# Fitting a minibinder to an anti-anti-sigma factor

A tryptophan lies on the β-sheet of an anti-anti-sigma factor from Cryptosporangium, offering its broad ring to an incoming helix. Beside it runs a strip of leucine and valine side chains, bordered by charged residues. Our 77-residue minibinder covers this surface with its second and third helices.

Target sequence: MDDVSAAAVTGPVQWVRSDQLLLVWVRGAVDPAQADLLEQVVEVAAPDDRIVLDLTAVTFFGSAGLKFLATLGRRVDRPVVISGLPDFVRTVLVRTGMHALVSLPTR

Starting binder: MRFRFEIDEDEFEGSPEEALERAKEIIREAKKAVAGLGEEEALEILLIVIARILRALREKFPKEIPEFLKALKKIIQ

Modelled complex:
């Protein structure tokens, strides 16, 4: 199927693709248990993609999440756009300097 | 100034068809609002609005998402 793929609304990592637009939603804990799903997103990303990542429903964000953002950011030419995130995730991104690699929404 | 990119699931009421048309309307409004901005800045704003629409649709009208994404290509071009 080469049209818009609607990933199932269940599951902790979901994505849809339309041409160069890749939209990703993550919910729940971002930890090593999600590594295969996160790697899947990295593998489908192409350098000319515009990636929008929604972290609004994330409940935990540690080193696996940081690795994901760093790997994804190096994959694409333009910064990953974060469409939403909890305050605690924003704090982690700022404290680790990751905010320099992504586009964070203004408050 | 009102935060115009705030979209939650309450934005989409009524039938699935009405929700889809509302989602398209929001994108058209956003495109109009960013018309004076640089291309990259306008695109980032539109991408954020698109992701927020999809988050809201996913909760009540997940089956309309494919049609919305298809229509999006026409609206944004």
């Amino acid at each position: 199927m080469d049209d818009v793929s609607a990933a199932a609304v269940t599951g902790p990592v979901q994505w849809v693709r339309s041409d160069q637009l890749l939209l990703v939603w993550v919910r729940g804990a971002v930890d090593p248990a999600q590594a295969d799903l996160l790697e899947q997103v990295v593998e489908v990303a192409a350098p000319d993609d515009r990636i929008v990542l929604d972290l609004t429903a994330v409940t935990f964000f540690g080193s696996a999440g940081l690795k994901f953002l760093a790997t994804l950011g190096r994959r694409v030419d333009r910064p990953v756009v974060i469409s939403g995130l909890p305050d605690f995730v924003r704090t982690v991104l700022v404290r680790t300097g990751m905010h320099a690699l992504v586009s964070l929404p203004t408050r | 100034m009102r935060f115009r990119f705030e979209i939650d699931e309450d934005e989409f009421e009524g039938s699935p068809e009405e929700a889809l048309e509302r989602a398209k309307e929001i994108i058209r409004e956003a495109k109009k609002a960013v018309a004076g901005l640089g291309e990259e800045e306008a695109l980032e704003i539109l991408l954020i609005v698109i992701a927020r629409i999809l988050r809201a649709l996913r909760e009540k009208f997940p089956k309309e998402i494919p049609e919305f994404l298809k229509a999006l290509k026409k609206i944004i071009q």

All the complexes here are computer models, and every binding outcome is a prediction drawn from them. Each variant makes one mutation in the binder and is compared with the working design, the best one so far.

## The middle of helix 2

L47E is predicted to weaken binding. The binder's Leu47 rests against the target's Leu21, Val52 and Arg50, and with glutamate in its place the model finds no reliable pose. An acid might seem a good partner for the arginine, but it probably pays too much to shed its water beside the hydrophobic residues.

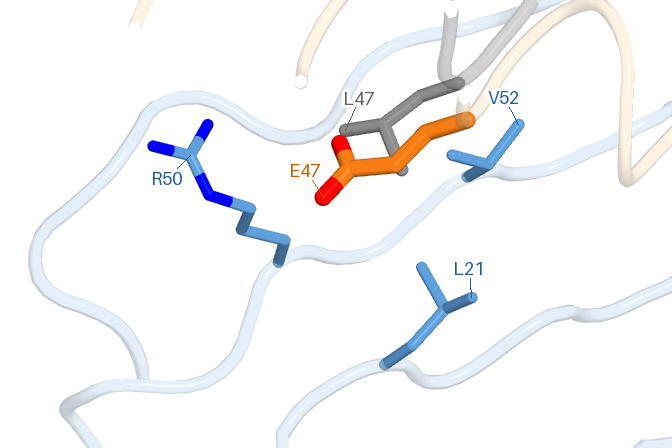
L47E beside the target's Leu21, Arg50 and Val52, with the old side chain in gray, the new one in orange and target residues in blue. Only one of the repeated predictions is pictured each time, with dashes for its possible hydrogen bonds; the description keeps to bonds found in a majority of the models.

With R52N, computed binding goes down. The binder's Arg52 donates a hydrogen bond to the backbone of the target's Ser83, whereas the asparagine variant cannot be placed with confidence. Asparagine can also donate hydrogen bonds, but it is much shorter and carries no charge.

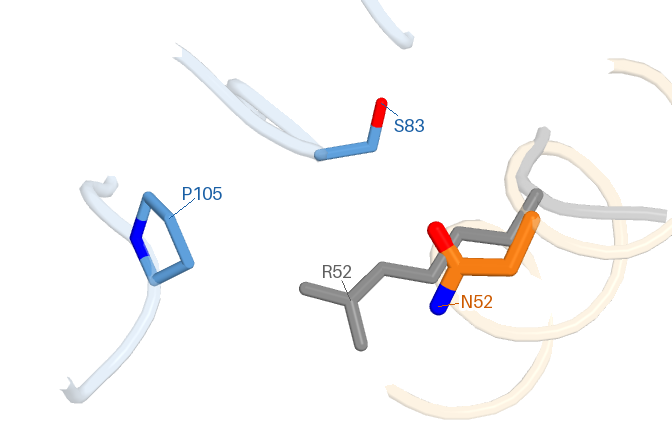
R52N near the target's Ser83 and Pro105.

R52F is predicted to be harmful too. Phenylalanine brings bulk but has no donor for the target's Ser83 backbone, and the pose is again uncertain. Size alone does not seem to replace a flexible, positively charged side chain, so Arg52 stays.

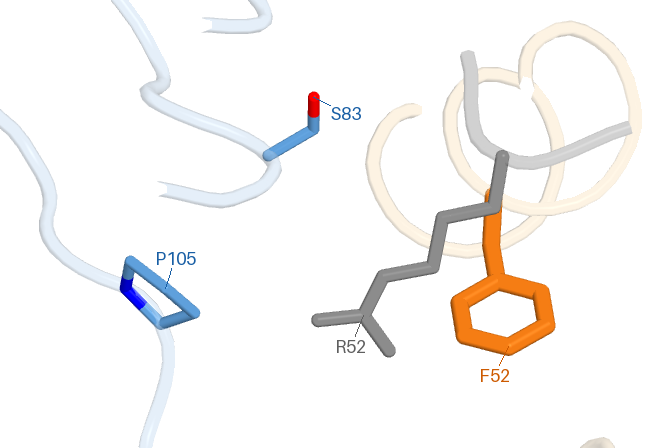
R52F with the target's Ser83 and Pro105.

## Along the polar rim

Predicted affinity is lower with E44M. The binder's Glu44 forms a salt bridge with the target's Arg50, lies against Val81 and hydrogen-bonds to Ser103. Methionine could plausibly cover the valine, but it is a poor substitute in the polar interactions, and no dependable complex emerges.

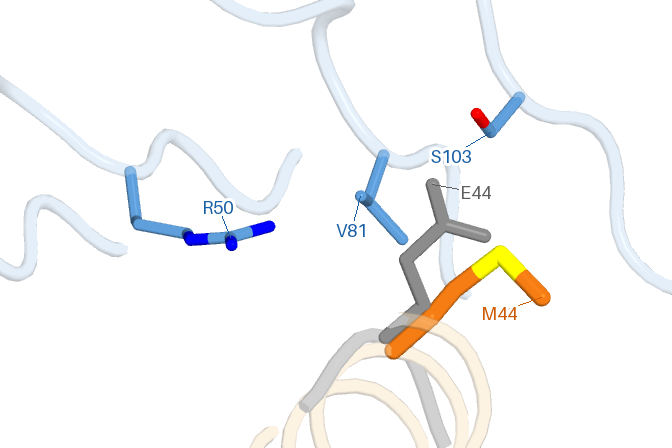
E44M among the target's Arg50, Val81 and Ser103.

R55K is predicted to be harmless. Like the binder's Arg55, lysine makes a salt bridge to the target's Asp54 and a hydrogen bond to Thr56. It no longer packs against them, and the binder's Leu69 loses touch with the target's Val4. The polar bonds appear to matter more than that packing, but with no gain, the working design keeps arginine.

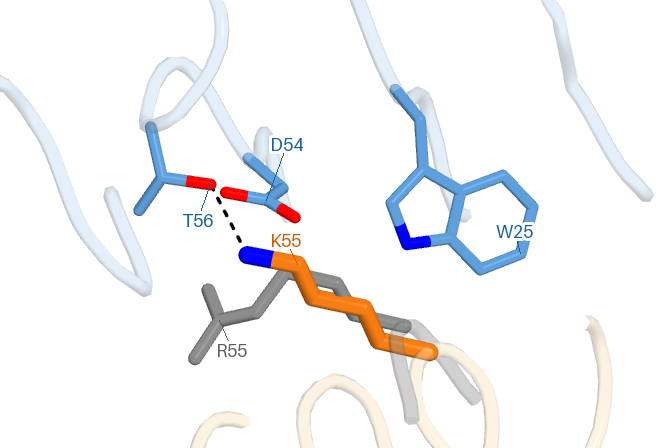
R55K alongside the target's Trp25, Asp54 and Thr56.

R52K leaves computed binding about where it was. Lysine only grazes the target's Ser83, without arginine's backbone hydrogen bond, so that bond cannot be the whole explanation for the asparagine and phenylalanine results. A long, positive side chain may be what counts. Arg52 is retained.

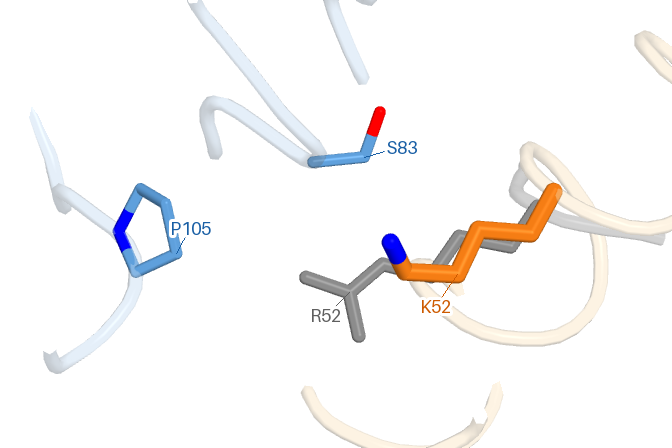
R52K next to the target's Ser83 and Pro105.

E40F is predicted to weaken binding. In the starting design, the binder's Glu40 pairs with the target's Arg50 and Arg78, and with phenylalanine the binder's placement becomes doubtful. An aromatic ring can stack on arginine, but this positive patch seems better served by an opposite charge.

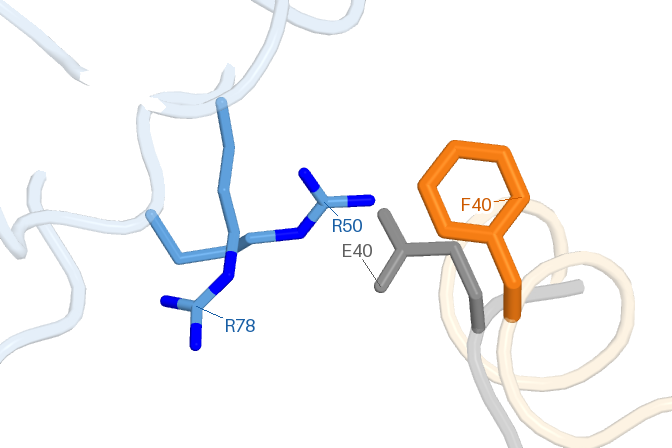
E40F facing the target's Arg50 and Arg78.

## The surface around the target's Val81

For I48L, predicted affinity is lower. The binder's Ile48 sits against the target's Val81 and Ser83, yet its isomer leucine yields no trustworthy pose. The two are similarly hydrophobic, so the different branching may be responsible, though the contacts do not settle it.

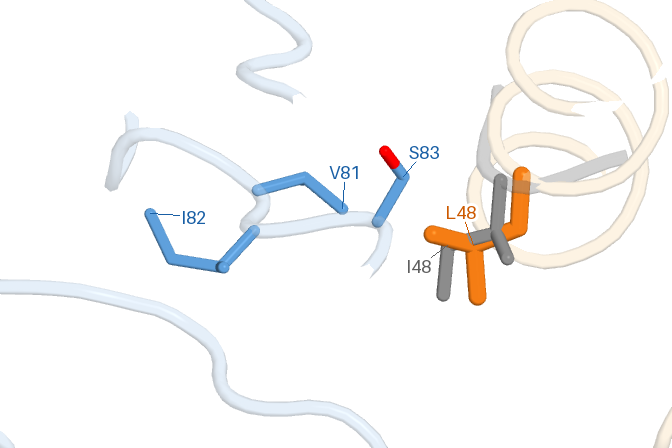
I48L by the target's Val81, Ile82 and Ser83.

Computed binding also goes down with E44L. Leucine would be a natural neighbor for the target's Val81, but it cannot reproduce glutamate's bonds to Arg50 and Ser103. As with methionine, the model fails to settle on a complex.

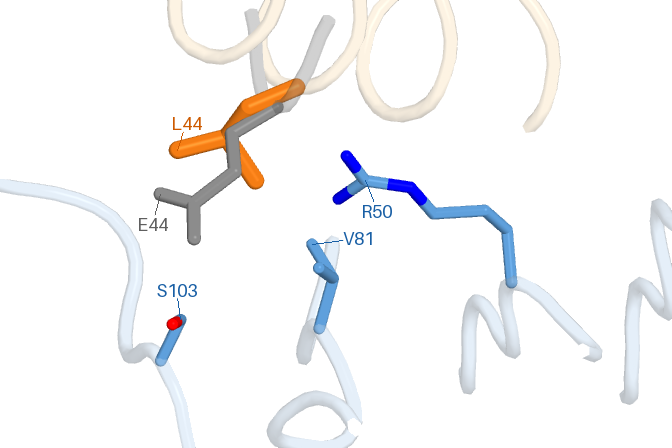
E44L with the target's Arg50, Val81 and Ser103.

E44Y is predicted to be harmful, and its pose is likewise unreliable. Tyrosine's hydroxyl could in principle bond to the target's Ser103, but it comes on a bulky, neutral ring. Methionine, leucine and tyrosine all remove the negative charge, which suggests that the acid is the valuable feature of the binder's Glu44.

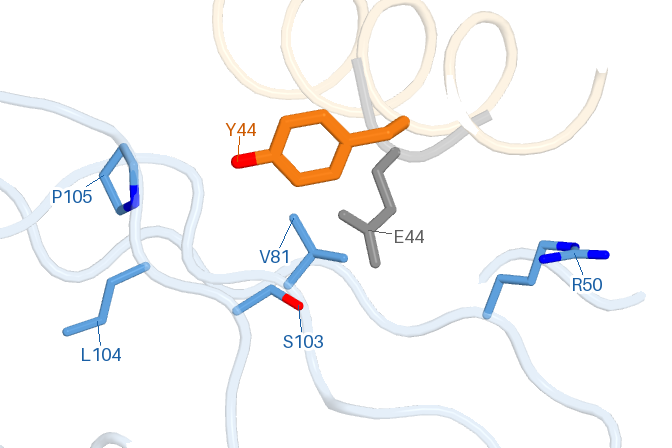
E44Y near the target's Arg50, Val81, Ser103, Leu104 and Pro105.

## The hydrophobic strip and helix 3

L47Y makes little difference to predicted affinity. Tyrosine covers the same target residues as leucine: Leu21, Arg50 and Val52. The spot apparently has room for a ring, which supplies nonpolar surface that glutamate could not. The extra size brings no clear benefit, and Leu47 stays.

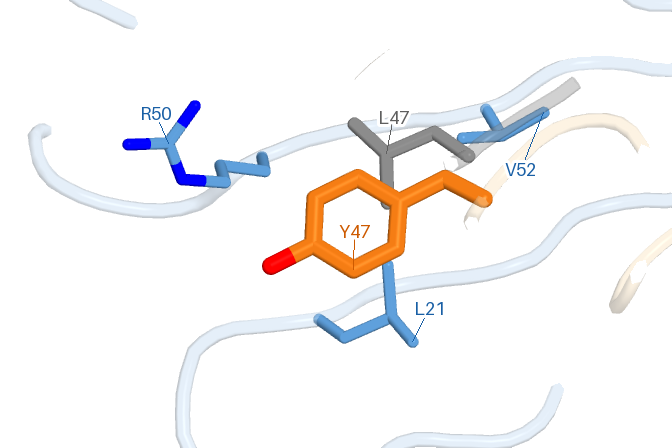
L47Y against the target's Leu21, Arg50 and Val52.

K70R is predicted to be harmless. At this position on the binder's third helix, neither lysine nor arginine makes a lasting contact with the target. Swapping one positive side chain for another gives the interface little to respond to, and the mutation is not kept.

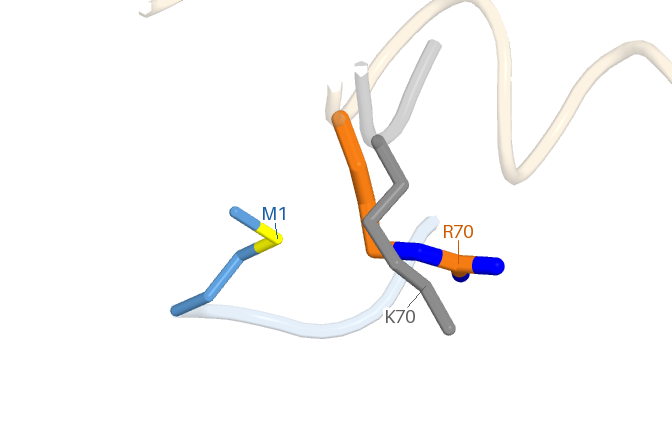
K70R shown with the target's Met1.

## Around the target's Trp25

R58K is predicted to strengthen binding greatly. The binder's Arg58 lies on the target's Trp25, close to the like charge of Arg27. Lysine keeps the tryptophan contact and adds a hydrogen bond to the target's Gln14. Elsewhere, the binder's Pro66 meets the target's Met1, and the binder's Lys73 gains a salt bridge to the target's Asp3.

Lysine is still near Arg27, so relief of repulsion is an unlikely explanation. Its slimmer tip may simply fit better between the ring and the glutamine. This variant becomes the working design.

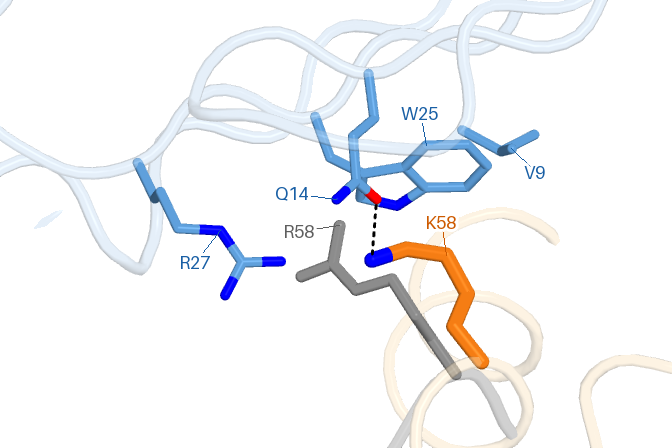
R58K among the target's Val9, Gln14, Trp25 and Arg27.

With L54Y, computed binding goes down. In the working design, the binder's Leu54 touches the target's Trp25, and tyrosine extends that contact to Val16 and Leu23. However, the backbone hydrogen bond from the binder's Ala51 to Trp25 disappears, as does the Pro66 contact with the target's Met1. The binder's Lys58 also moves away from the target's Arg27. The larger ring may be nudging the helix out of position, so touching more of the target need not mean a better fit.

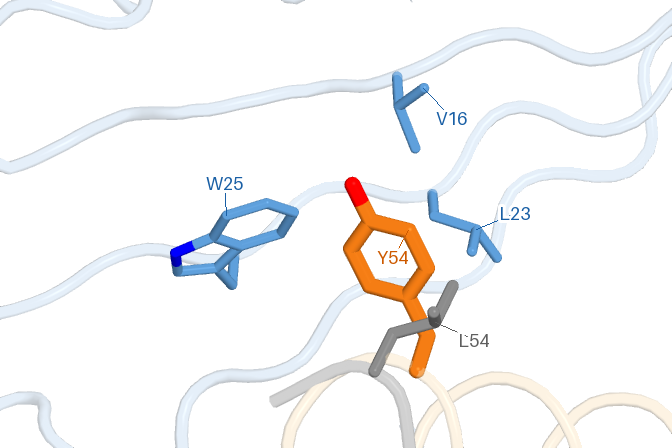
L54Y over the target's Val16, Leu23 and Trp25.

## The two ends of helix 2

Predicted affinity is much higher with L43R. The binder's Leu43 only brushes the target's Arg50 in the working design, and the new arginine has no persistent target contact at all. The changes lie elsewhere. The binder's Glu44 recovers a salt bridge to Arg50 that was missing after R58K, while its Leu47 and Pro62 pick up the target's Leu21 and Val9, respectively. The binder's Ala51 and Pro66 leave the target's Val52 and Met1, and Lys58 is no longer close to Arg27.

Direct contacts do not explain the size of the gain. Arginine may suit a partly exposed position better than leucine and let the helix seat differently. The working design now carries both R58K and L43R.

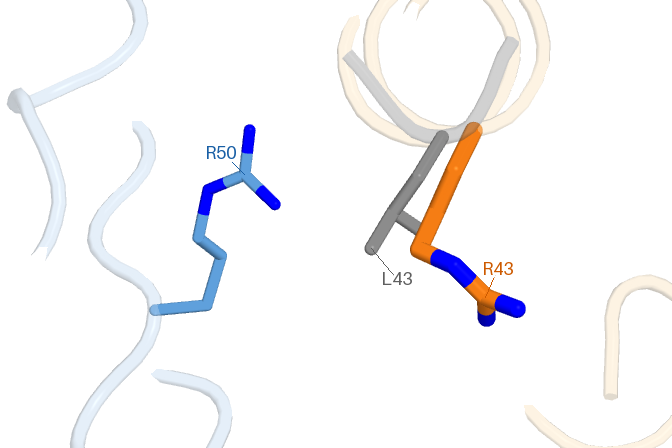
L43R near the target's Arg50.

E59D leaves computed binding essentially unchanged. The binder's Glu59 has no stable partner in the working design, whereas aspartate forms a salt bridge with the target's Arg27. That arginine also ends up near the binder's Lys58 again, so attraction and repulsion may cancel. Glu59 is retained.

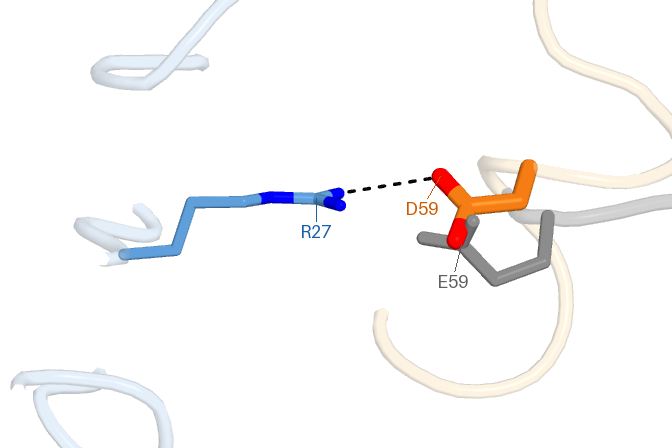
E59D beside the target's Arg27.

## Back along the central helix

L47K is predicted to be very harmful. Leucine's packing against the target's Leu21, Arg50 and Val52 gives way to a complex that cannot be modeled with confidence. Lysine would put a charge on a hydrophobic surface, as glutamate did, and would probably repel Arg50 as well.

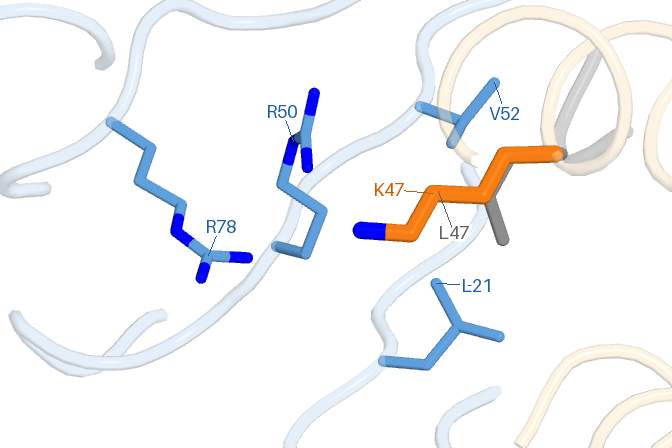
L47K laid onto the earlier design's pose, with the target's Leu21, Arg50, Val52 and Arg78.

Computed binding goes down with L47A. Alanine scarcely reaches the target's Leu21, Leu23, Arg50 and Val52. The binder's Ala51 gains the target's Val52, and both Glu59 and Lys58 approach the target's Arg27, but the Glu44 salt bridge and the Pro62 contact with Val9 are lost. Taken together, the variants at position 47 suggest that it needs an uncharged side chain with enough bulk to cover the strip.

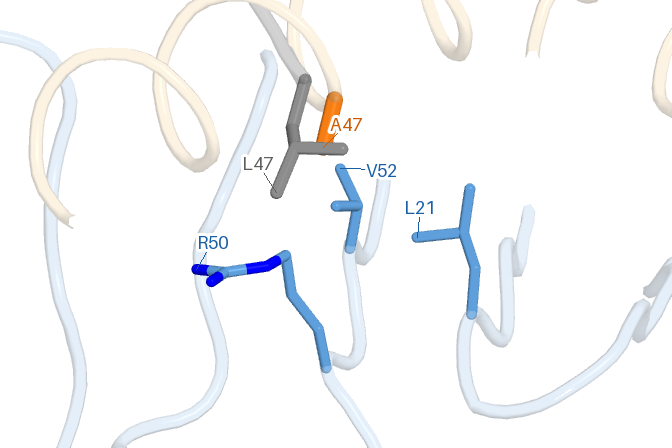
L47A above the target's Leu21, Arg50 and Val52.

I48Q is predicted to be harmless. Glutamine preserves isoleucine's packing on the target's Val81 and Ser83 and extends to Pro105, while the binder's Pro62 loses the target's Val9. Since a polar residue is tolerated where leucine was not, shape may matter more than hydrophobicity, although the two were tried in different working designs. Ile48 stays.

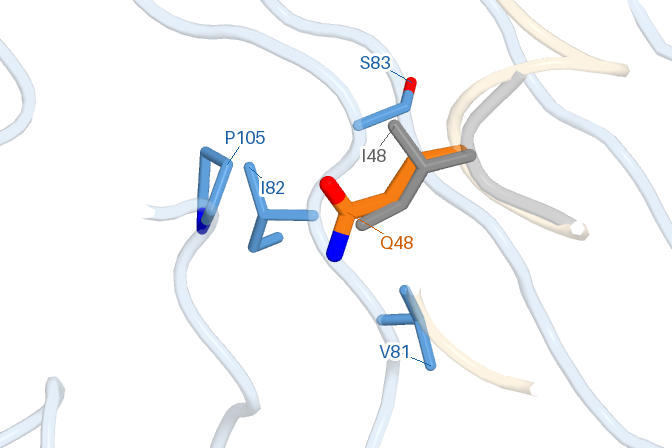
I48Q with the target's Val81, Ile82, Ser83 and Pro105.

## The resulting design

The best design carries L43R and R58K. Its predicted binding is far stronger than the starting binder's, and its interface is modeled with confidence.

Final binder: MRFRFEIDEDEFEGSPEEALERAKEIIREAKKAVAGLGEEEAREILLIVIARILRALKEKFPKEIPEFLKALKKIIQ

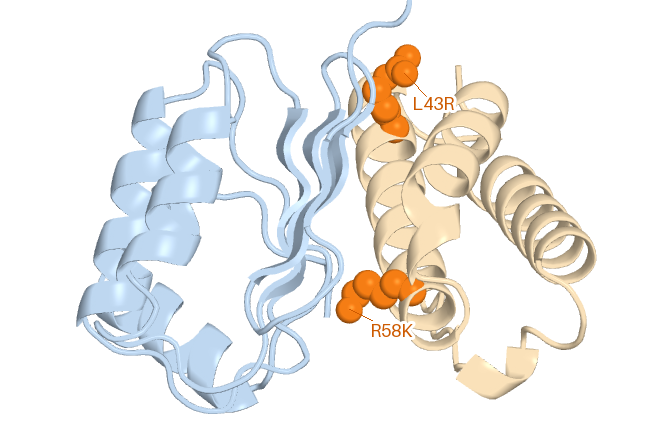
The final complex, with the target in pale blue, the binder in pale orange and the side chains that differ from the start as orange spheres.

## What this target wants

At the center, the predictions favor a sizable, uncharged residue at binder position 47, either leucine or tyrosine, over the target's Leu21, Arg50 and Val52. Next to it, isoleucine or glutamine suits position 48. The target's Trp25 is well served by leucine at binder position 54, the backbone of Ala51, and a lysine at 58 that also reaches the target's Gln14.

Around the rim, they favor acids at binder positions 40 and 44, facing the target's Arg50, and long positive side chains at 52 and 55, near the target's Ser83 and Asp54, respectively. Arginine is preferred to leucine at binder position 43, apparently for indirect reasons. On helix 3, Pro62, Ile65, Pro66 and Leu69 cover the target's Val9, Val16 and Leu23 between them, and Lys73 bonds to the target's Ser18 and Asp19, though none of these positions was varied.

In the binder, the predictions argue against a charge or an alanine at 47, hydrophobic replacements for the acids at 40 and 44, leucine at 48, asparagine or phenylalanine at 52, and a bulky tyrosine at 54.